# Shaping a nanobody against a bacterial DUF86 protein

An arginine on one helix of the target, a bacterial DUF86 domain-containing protein, placed a positive charge beside a largely hydrophobic helical surface and the N-terminal loop. The starting nanobody covered this site with its three binding loops, CDR1 to CDR3, and part of its framework.

Target sequence: MTGALADLPLKNKRQFLKNRHNIAAAESYLRRSLEALFDIGRHILAKSFGFPATEYKEIARGLQDKKILNEEEAELMRKMAGYRNRMVHFYHEITPEELHEICLNHLDEINLLLDRMLHSIGKKE

Starting nanobody: DVQLVESGGGLVQAGGSLRLSCAASGFTVRTAYLYWGRQAPGKGREWVSGITPEDLLIAYASSVKGRFTISRDNAKNTLYLQMNNLKPEDTALYYCARLVLRGDGRIYWGQGTQVTVSS

A model of the two together, with the target as the first chain:
Amino acid sequence: MTGALADLPLKNKRQFLKNRHNIAAAESYLRRSLEALFDIGRHILAKSFGFPATEYKEIARGLQDKKILNEEEAELMRKMAGYRNRMVHFYHEITPEELHEICLNHLDEINLLLDRMLHSIGKKE
Amino acid sequence: DVQLVESGGGLVQAGGSLRLSCAASGFTVRTAYLYWGRQAPGKGREWVSGITPEDLLIAYASSVKGRFTISRDNAKNTLYLQMNNLKPEDTALYYCARLVLRGDGRIYWGQGTQVTVSS
Repeated sequence: MTGALADLPLKNKRQFLKNRHNIAAAESYLRRSLEALFDIGRHILAKSFGFPATEYKEIARGLQDKKILNEEEAELMRKMAGYRNRMVHFYHEITPEELHEICLNHLDEINLLLDRMLHSIGKKE
Repeated sequence: DVQLVESGGGLVQAGGSLRLSCAASGFTVRTAYLYWGRQAPGKGREWVSGITPEDLLIAYASSVKGRFTISRDNAKNTLYLQMNNLKPEDTALYYCARLVLRGDGRIYWGQGTQVTVSS
């Protein structure tokens, strides 16, 4: 379970949705977590490869092109970029039910992407 | 002056536990990207566990997941690695590190603390 999101009652959908504080916390923690994920990816591309990405989907493509992520992992990262863009630019399009589903079912994918990127950083420069 | 000082290493039998500490100075651990790495004799460095600002994301290498726990004490400005169910394969020099995402993107490494797991 990813960090701060682990404190939410994700396994009980009705309990999660009943309390607006859960919904607000999930939105904030998920958005900030995705921002941190992409900050790490942008850093790898700029520092190690001289590739300054401006958009989150460019970061995912760049990490694939530099073989940090395989094709499936890059697709997952593009999906995460989509979630973050919707939360920032299209807030009304993400329902509490969709937030719950993302937090319940897709946090392992965030952890996988972190693993791949940290593996890259951990190697000798 | 960024400084990272590891402690808590030692000799332990397989199945045992150790808690490593990394005392930080020159920056605030609460808002830092921090991780533990290790280097076994004759091997390259590998990442072990990482933590992002305010504990938003925490990750573990597959070889240590479920056995190791990263944490930080913001009041003591210290990063920890709790290592349980240790295996001979965990024998290594363990480093804490700070990843600086802005500016030059430097990684600041501590000197390391030796962990030796006997069978």

Residues are numbered sequentially along each chain, rather than by an antibody convention, and all substitutions were in the binder. Every structure and binding effect here was computed, not measured, and may be mistaken.

## 1. L56D and I107R

In the starting binder, L56 of CDR2 lay against target Y29 and R32, and I107 of CDR3 against target I121. Replacing both greatly reduced predicted binding. The model could not place the variant reliably. Charges may have been costly at these packing sites, but their effects could not be separated.

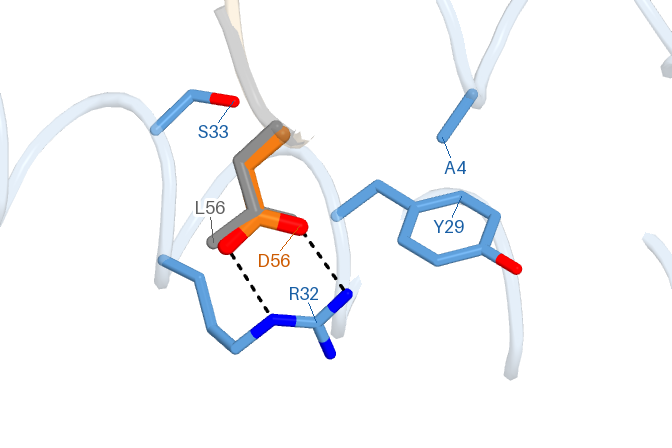
L56D with target A4, Y29, R32 and S33, showing the old side chain in gray, the new in orange and target residues in blue. The close-ups each come from a single predicted structure, whose polar contacts are dashed; a bond that most other predictions lack is treated as absent in the text.

## 2. L56Q

Glutamine replaced the leucine that touched target Y29 and R32. This variant was a poorer predicted binder, with no dependable binding geometry. A polar amide probably suited the tyrosine ring and the arginine's hydrocarbon stem less well than leucine did.

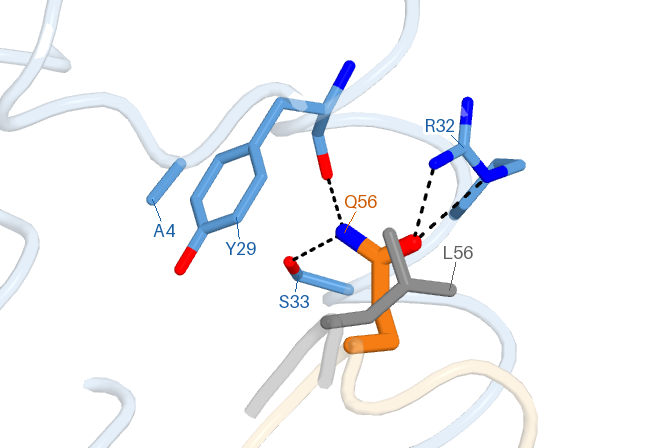
L56Q beside target A4, Y29, R32 and S33.

## 3. L99D

Binder L99, in CDR3, rested on target H43. With aspartate there, the nanobody was far less likely to bind, by the model, and its placement was uncertain. A plausible cause was the cost of stripping water from a carboxylate at a site that had held a hydrocarbon.

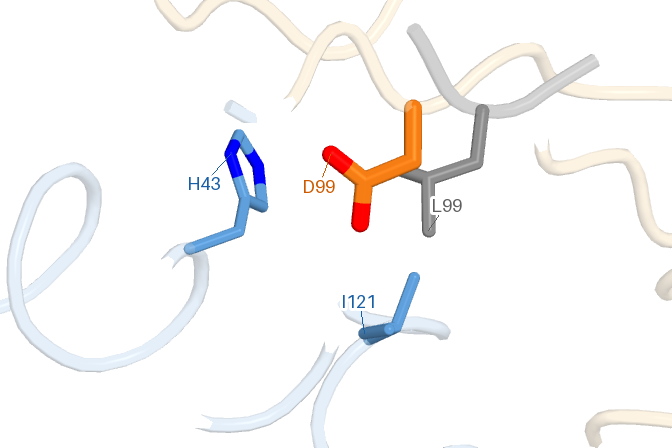
L99D near target H43 and I121.

## 4. L56I

The leucine against target Y29 and R32 became its isomer, isoleucine. Predicted binding was essentially unchanged. Binder I56 touched target R32 and S33 and made a backbone-to-backbone hydrogen bond with target A4, suggesting that a similar hydrophobe could serve. The starting design remained the running best.

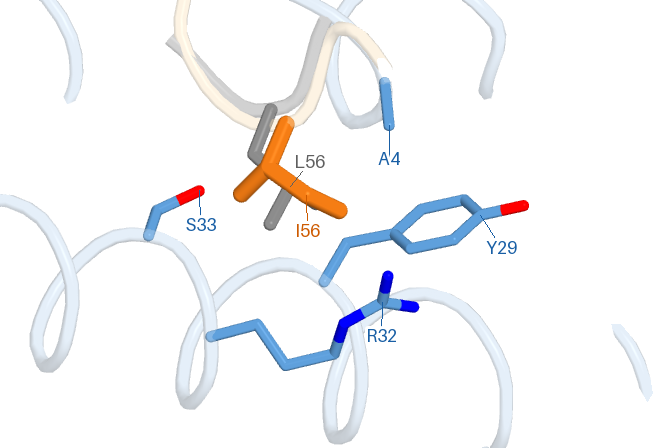
L56I with target A4, Y29, R32 and S33.

## 5. Y35Q, L57M, D104Y and R106D

Binder Y35 had touched target I121, and binder L57 had met target S33, I110 and L114. In CDR3, D104 had a backbone hydrogen bond to target K47, while R106 had no steady partner. Together the substitutions were predicted to diminish binding sharply. No trustworthy complex emerged, so contacts could not identify the cause.

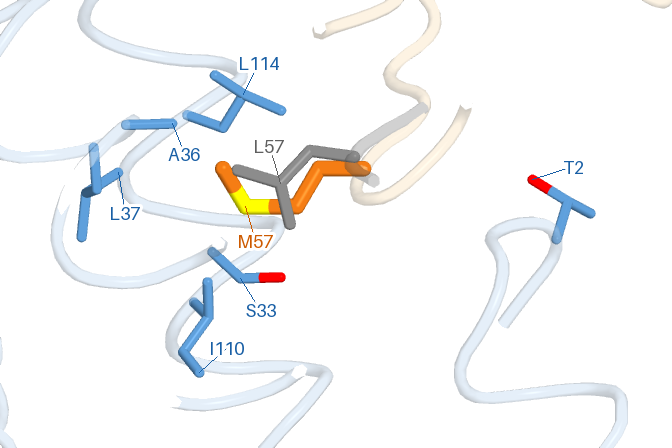
L57M among target S33, A36, L37, I110 and L114.

## 6. L34M

Methionine replaced L34, a CDR1 residue without lasting target contact. The variant was about as likely to bind as before, by the model. Binder M34 also found no partner, which probably explained the result, and it was not kept at this step.

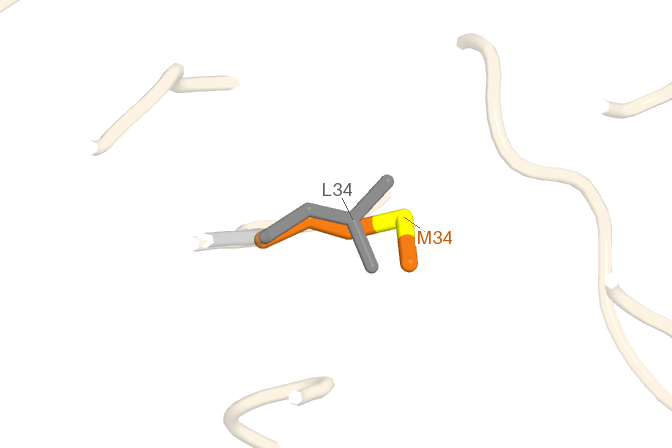
L34M, with no target residue close enough to draw.

## 7. L56F and I107T

These substitutions replaced the leucine on target Y29 and R32 and the isoleucine on target I121. Predicted binding stayed about level, and the pair was not adopted. Binder F56 kept both neighbours and added a backbone hydrogen bond to target S33, while binder T107 met target E125. The two changes could have been individually neutral or could have cancelled.

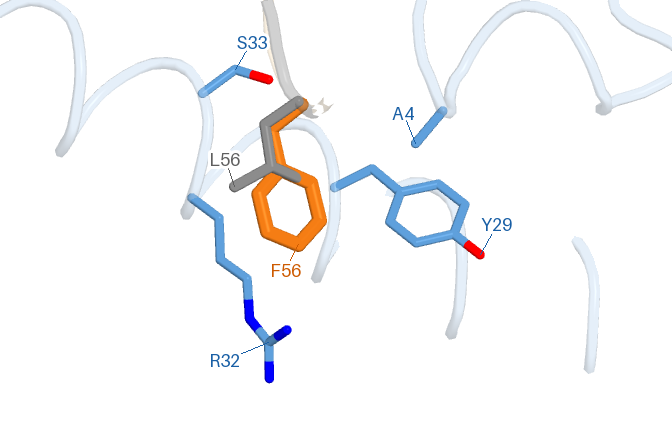
L56F beside target A4, Y29, R32 and S33.

## 8. I107T

Here the only substitution was threonine for the isoleucine against target I121. Predicted binding improved, and this variant became the running best. Binder T107 again touched target E125, where a small polar side chain may have been a better match. By comparison, L56F had apparently offset this gain in variant 7, despite its added hydrogen bond.

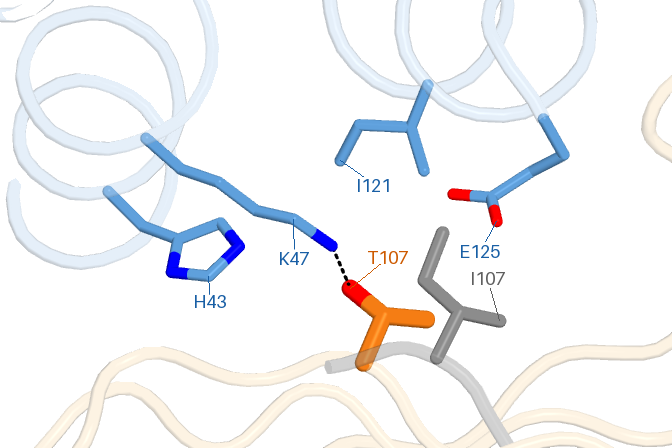
I107T with target H43, K47, I121 and E125.

## 9. Y33S, Y35H, A59V and V100Y

The CDR1 tyrosines had covered hydrophobic target residues: Y33 lay on A36 and I40, and Y35 on I121. Binder A59 had touched target L114, and binder V100 had grazed target H43. The variant was a much poorer predicted binder and could not be positioned with confidence. Lost tyrosine packing or crowding by the enlarged side chains might have contributed.

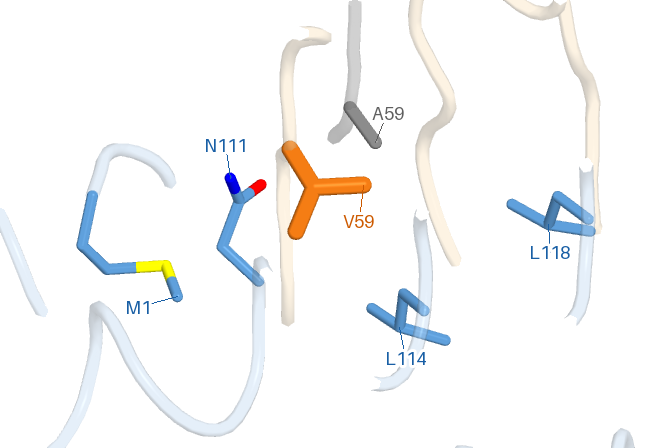
A59V near target M1, N111, L114 and L118.

## 10. D55L

Leucine replaced D55 of CDR2, whose backbone was hydrogen-bonded to that of target A4. The change was predicted to diminish binding. The bond survived, although framework R45 lost contact with target E125. Local contacts did not explain the decline; aspartate may have better supported the loop's shape or solvation.

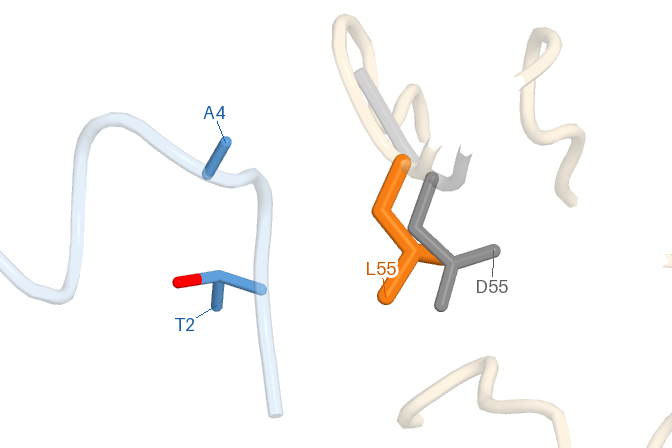
D55L beside target T2 and A4.

## 11. Y33F, T52F, G103K and G105A

Binder Y33 had rested on target A36 and I40, which T52 of CDR2 only brushed. In CDR3, G103 had no steady contact and G105 skimmed target H43 and K47. This combination was a better predicted binder and became the running best, retaining I107T.

Binder F33 now met target I40, L114 and L118, and binder F52 met target S33, A36 and L114. In CDR3, K103 stayed free and A105 made only light contact. Binder L56 gained backbone hydrogen bonds with target A4 and L5, though binder Y35, W47 and L57 lost some packing. Aromatic coverage of the hydrophobic helices was a plausible explanation, but no substitution was tested alone.

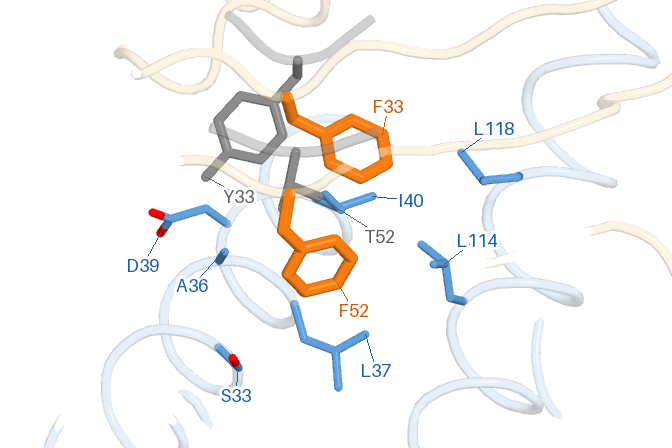
Y33F and T52F among target S33, A36, I40, L114 and L118.

## 12. L57W and R106T

In the running best, binder L57 nestled against target M1, L5 and S33, and binder R106 lightly touched target H43. Predicted binding was reduced when both were replaced.

Binder W57 reached target S33, L107, I110, N111 and L114, hydrogen-bonding to N111, while binder T106 remained peripheral. However, backbone bonds from binder L56 to target L5 and binder I58 to target T2 disappeared. The bulky indole may have gained helix contact at the expense of pairing with the N-terminal loop.

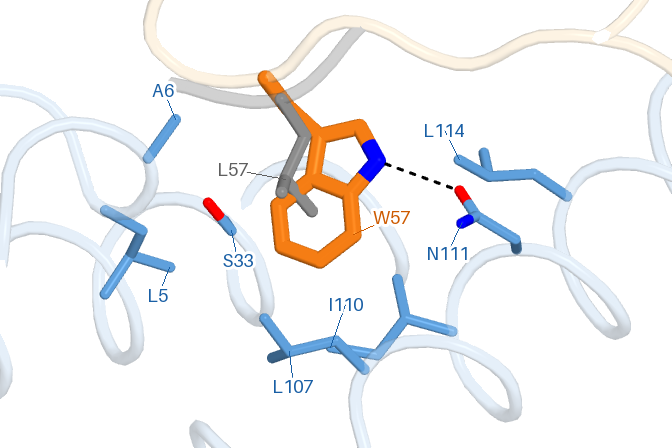
L57W with target L5, S33, L107, I110, N111 and L114.

## 13. P53A, D55P, L101G and R106H

In CDR2, P53 had brushed target A36 and D55 had bonded to the backbone of target A4. In CDR3, L101 had lain on target D39 and I40, and R106 had grazed target H43. By the model, the variant was much less likely to bind.

Binder P55 lost the backbone bond, the other new residues made only glancing contacts, and binder F52 left target S33 and A36. Proline lacks an amide hydrogen and glycine lacks a side chain, so disrupted backbone pairing and lost packing may both have mattered.

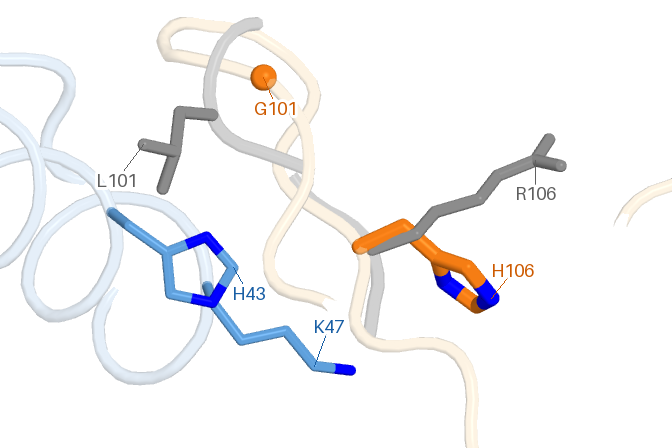
L101G and R106H near target H43 and K47, with the old binder superimposed on the new pose.

## 14. E54G

Glycine replaced E54 of CDR2, which formed a salt bridge with target R32. Predicted binding fell. Binder G54 had no stable contact, so the missing charge pair was the likely cause, perhaps compounded by a more flexible loop.

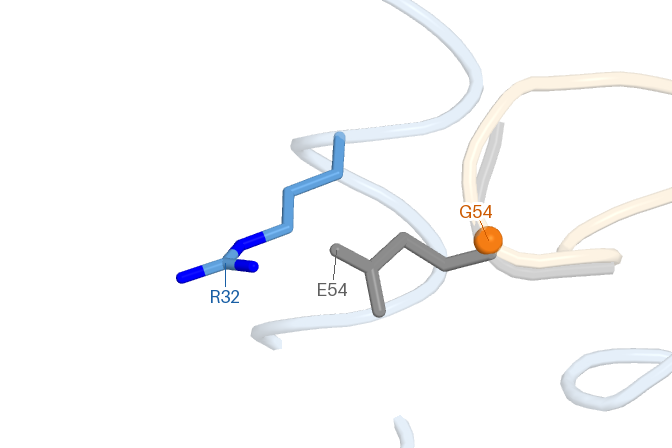
E54G beside target R32.

## 15. T31D and L34M

Neither T31 nor L34 of CDR1 had consistently touched the target. With both replaced, the nanobody was more likely to bind, by the model, and became the running best.

The new residues also lacked steady contacts. Elsewhere, binder Y35 gained packing with target L118, binder W47 with target H119 and binder V100 with target H43, while some CDR3 contacts with target I40 and H43 were lost. An indirect effect on loop shape or charge was possible. L34M had been neutral in an earlier background, but T31D was never isolated.

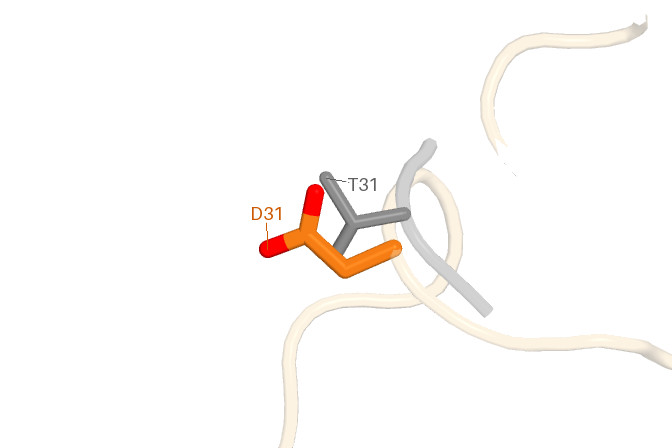
T31D, with no target residue near enough to show.

## 16. P53V and L99Y

Binder P53 had rested on target A36, while binder L99 had touched target I121 and made a backbone hydrogen bond to target H43. Predicted binding was greatly reduced by the pair.

Binder V53 met target R32, and binder Y99 touched target H43 and I121, hydrogen-bonding to the histidine. The nanobody shifted, separating its F33 from target L114 and L118 and its Y35 from target L118. Either tyrosine's bulk or the loss of proline's rigidity could have driven the movement.

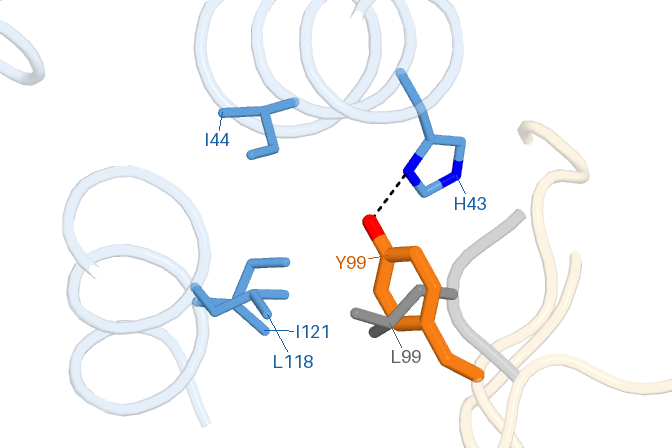
L99Y among target H43, I44, L118 and I121.

## The final design and the target's preferences

Variant 15 was the overall best, and a far better predicted binder than the start. It carried T31D, Y33F, L34M, T52F, G103K, G105A and I107T, and its interface was modelled with confidence.

Final nanobody: DVQLVESGGGLVQAGGSLRLSCAASGFTVRDAFMYWGRQAPGKGREWVSGIFPEDLLIAYASSVKGRFTISRDNAKNTLYLQMNNLKPEDTALYYCARLVLRKDARTYWGQGTQVTVSS

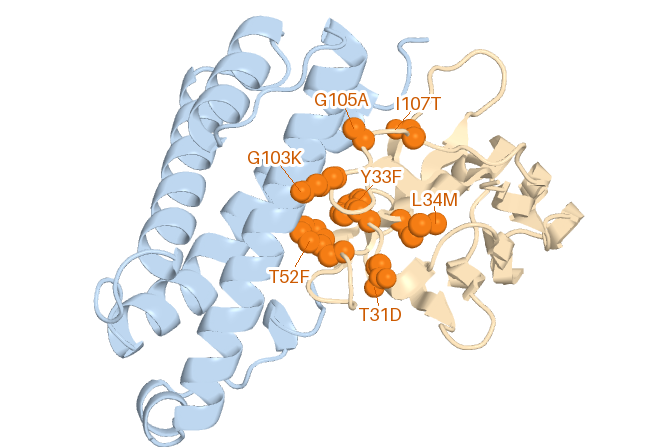
The final complex, with the target pale blue, the binder pale orange and side chains that differ from the start as orange spheres.

The predictions favored hydrophobic coverage of target A36, I40, L114 and L118, supplied collectively by the binder's aromatic F33, Y35, W47 and F52. In CDR2, they favored glutamate at 54 opposite target R32, aspartate over leucine at 55, leucine or isoleucine at 56, and backbone pairing with the target's N-terminal loop. In CDR3, they favored leucine at 99 and the small, polar threonine at 107, both of which ended beside target H43.

The predictions argued against polar replacements at binder position 56, aspartate at 99 and removal of the salt bridge. Combinations that put larger rings at binder positions 57 or 99 were also disfavored, apparently because the new contacts did not repay those they displaced.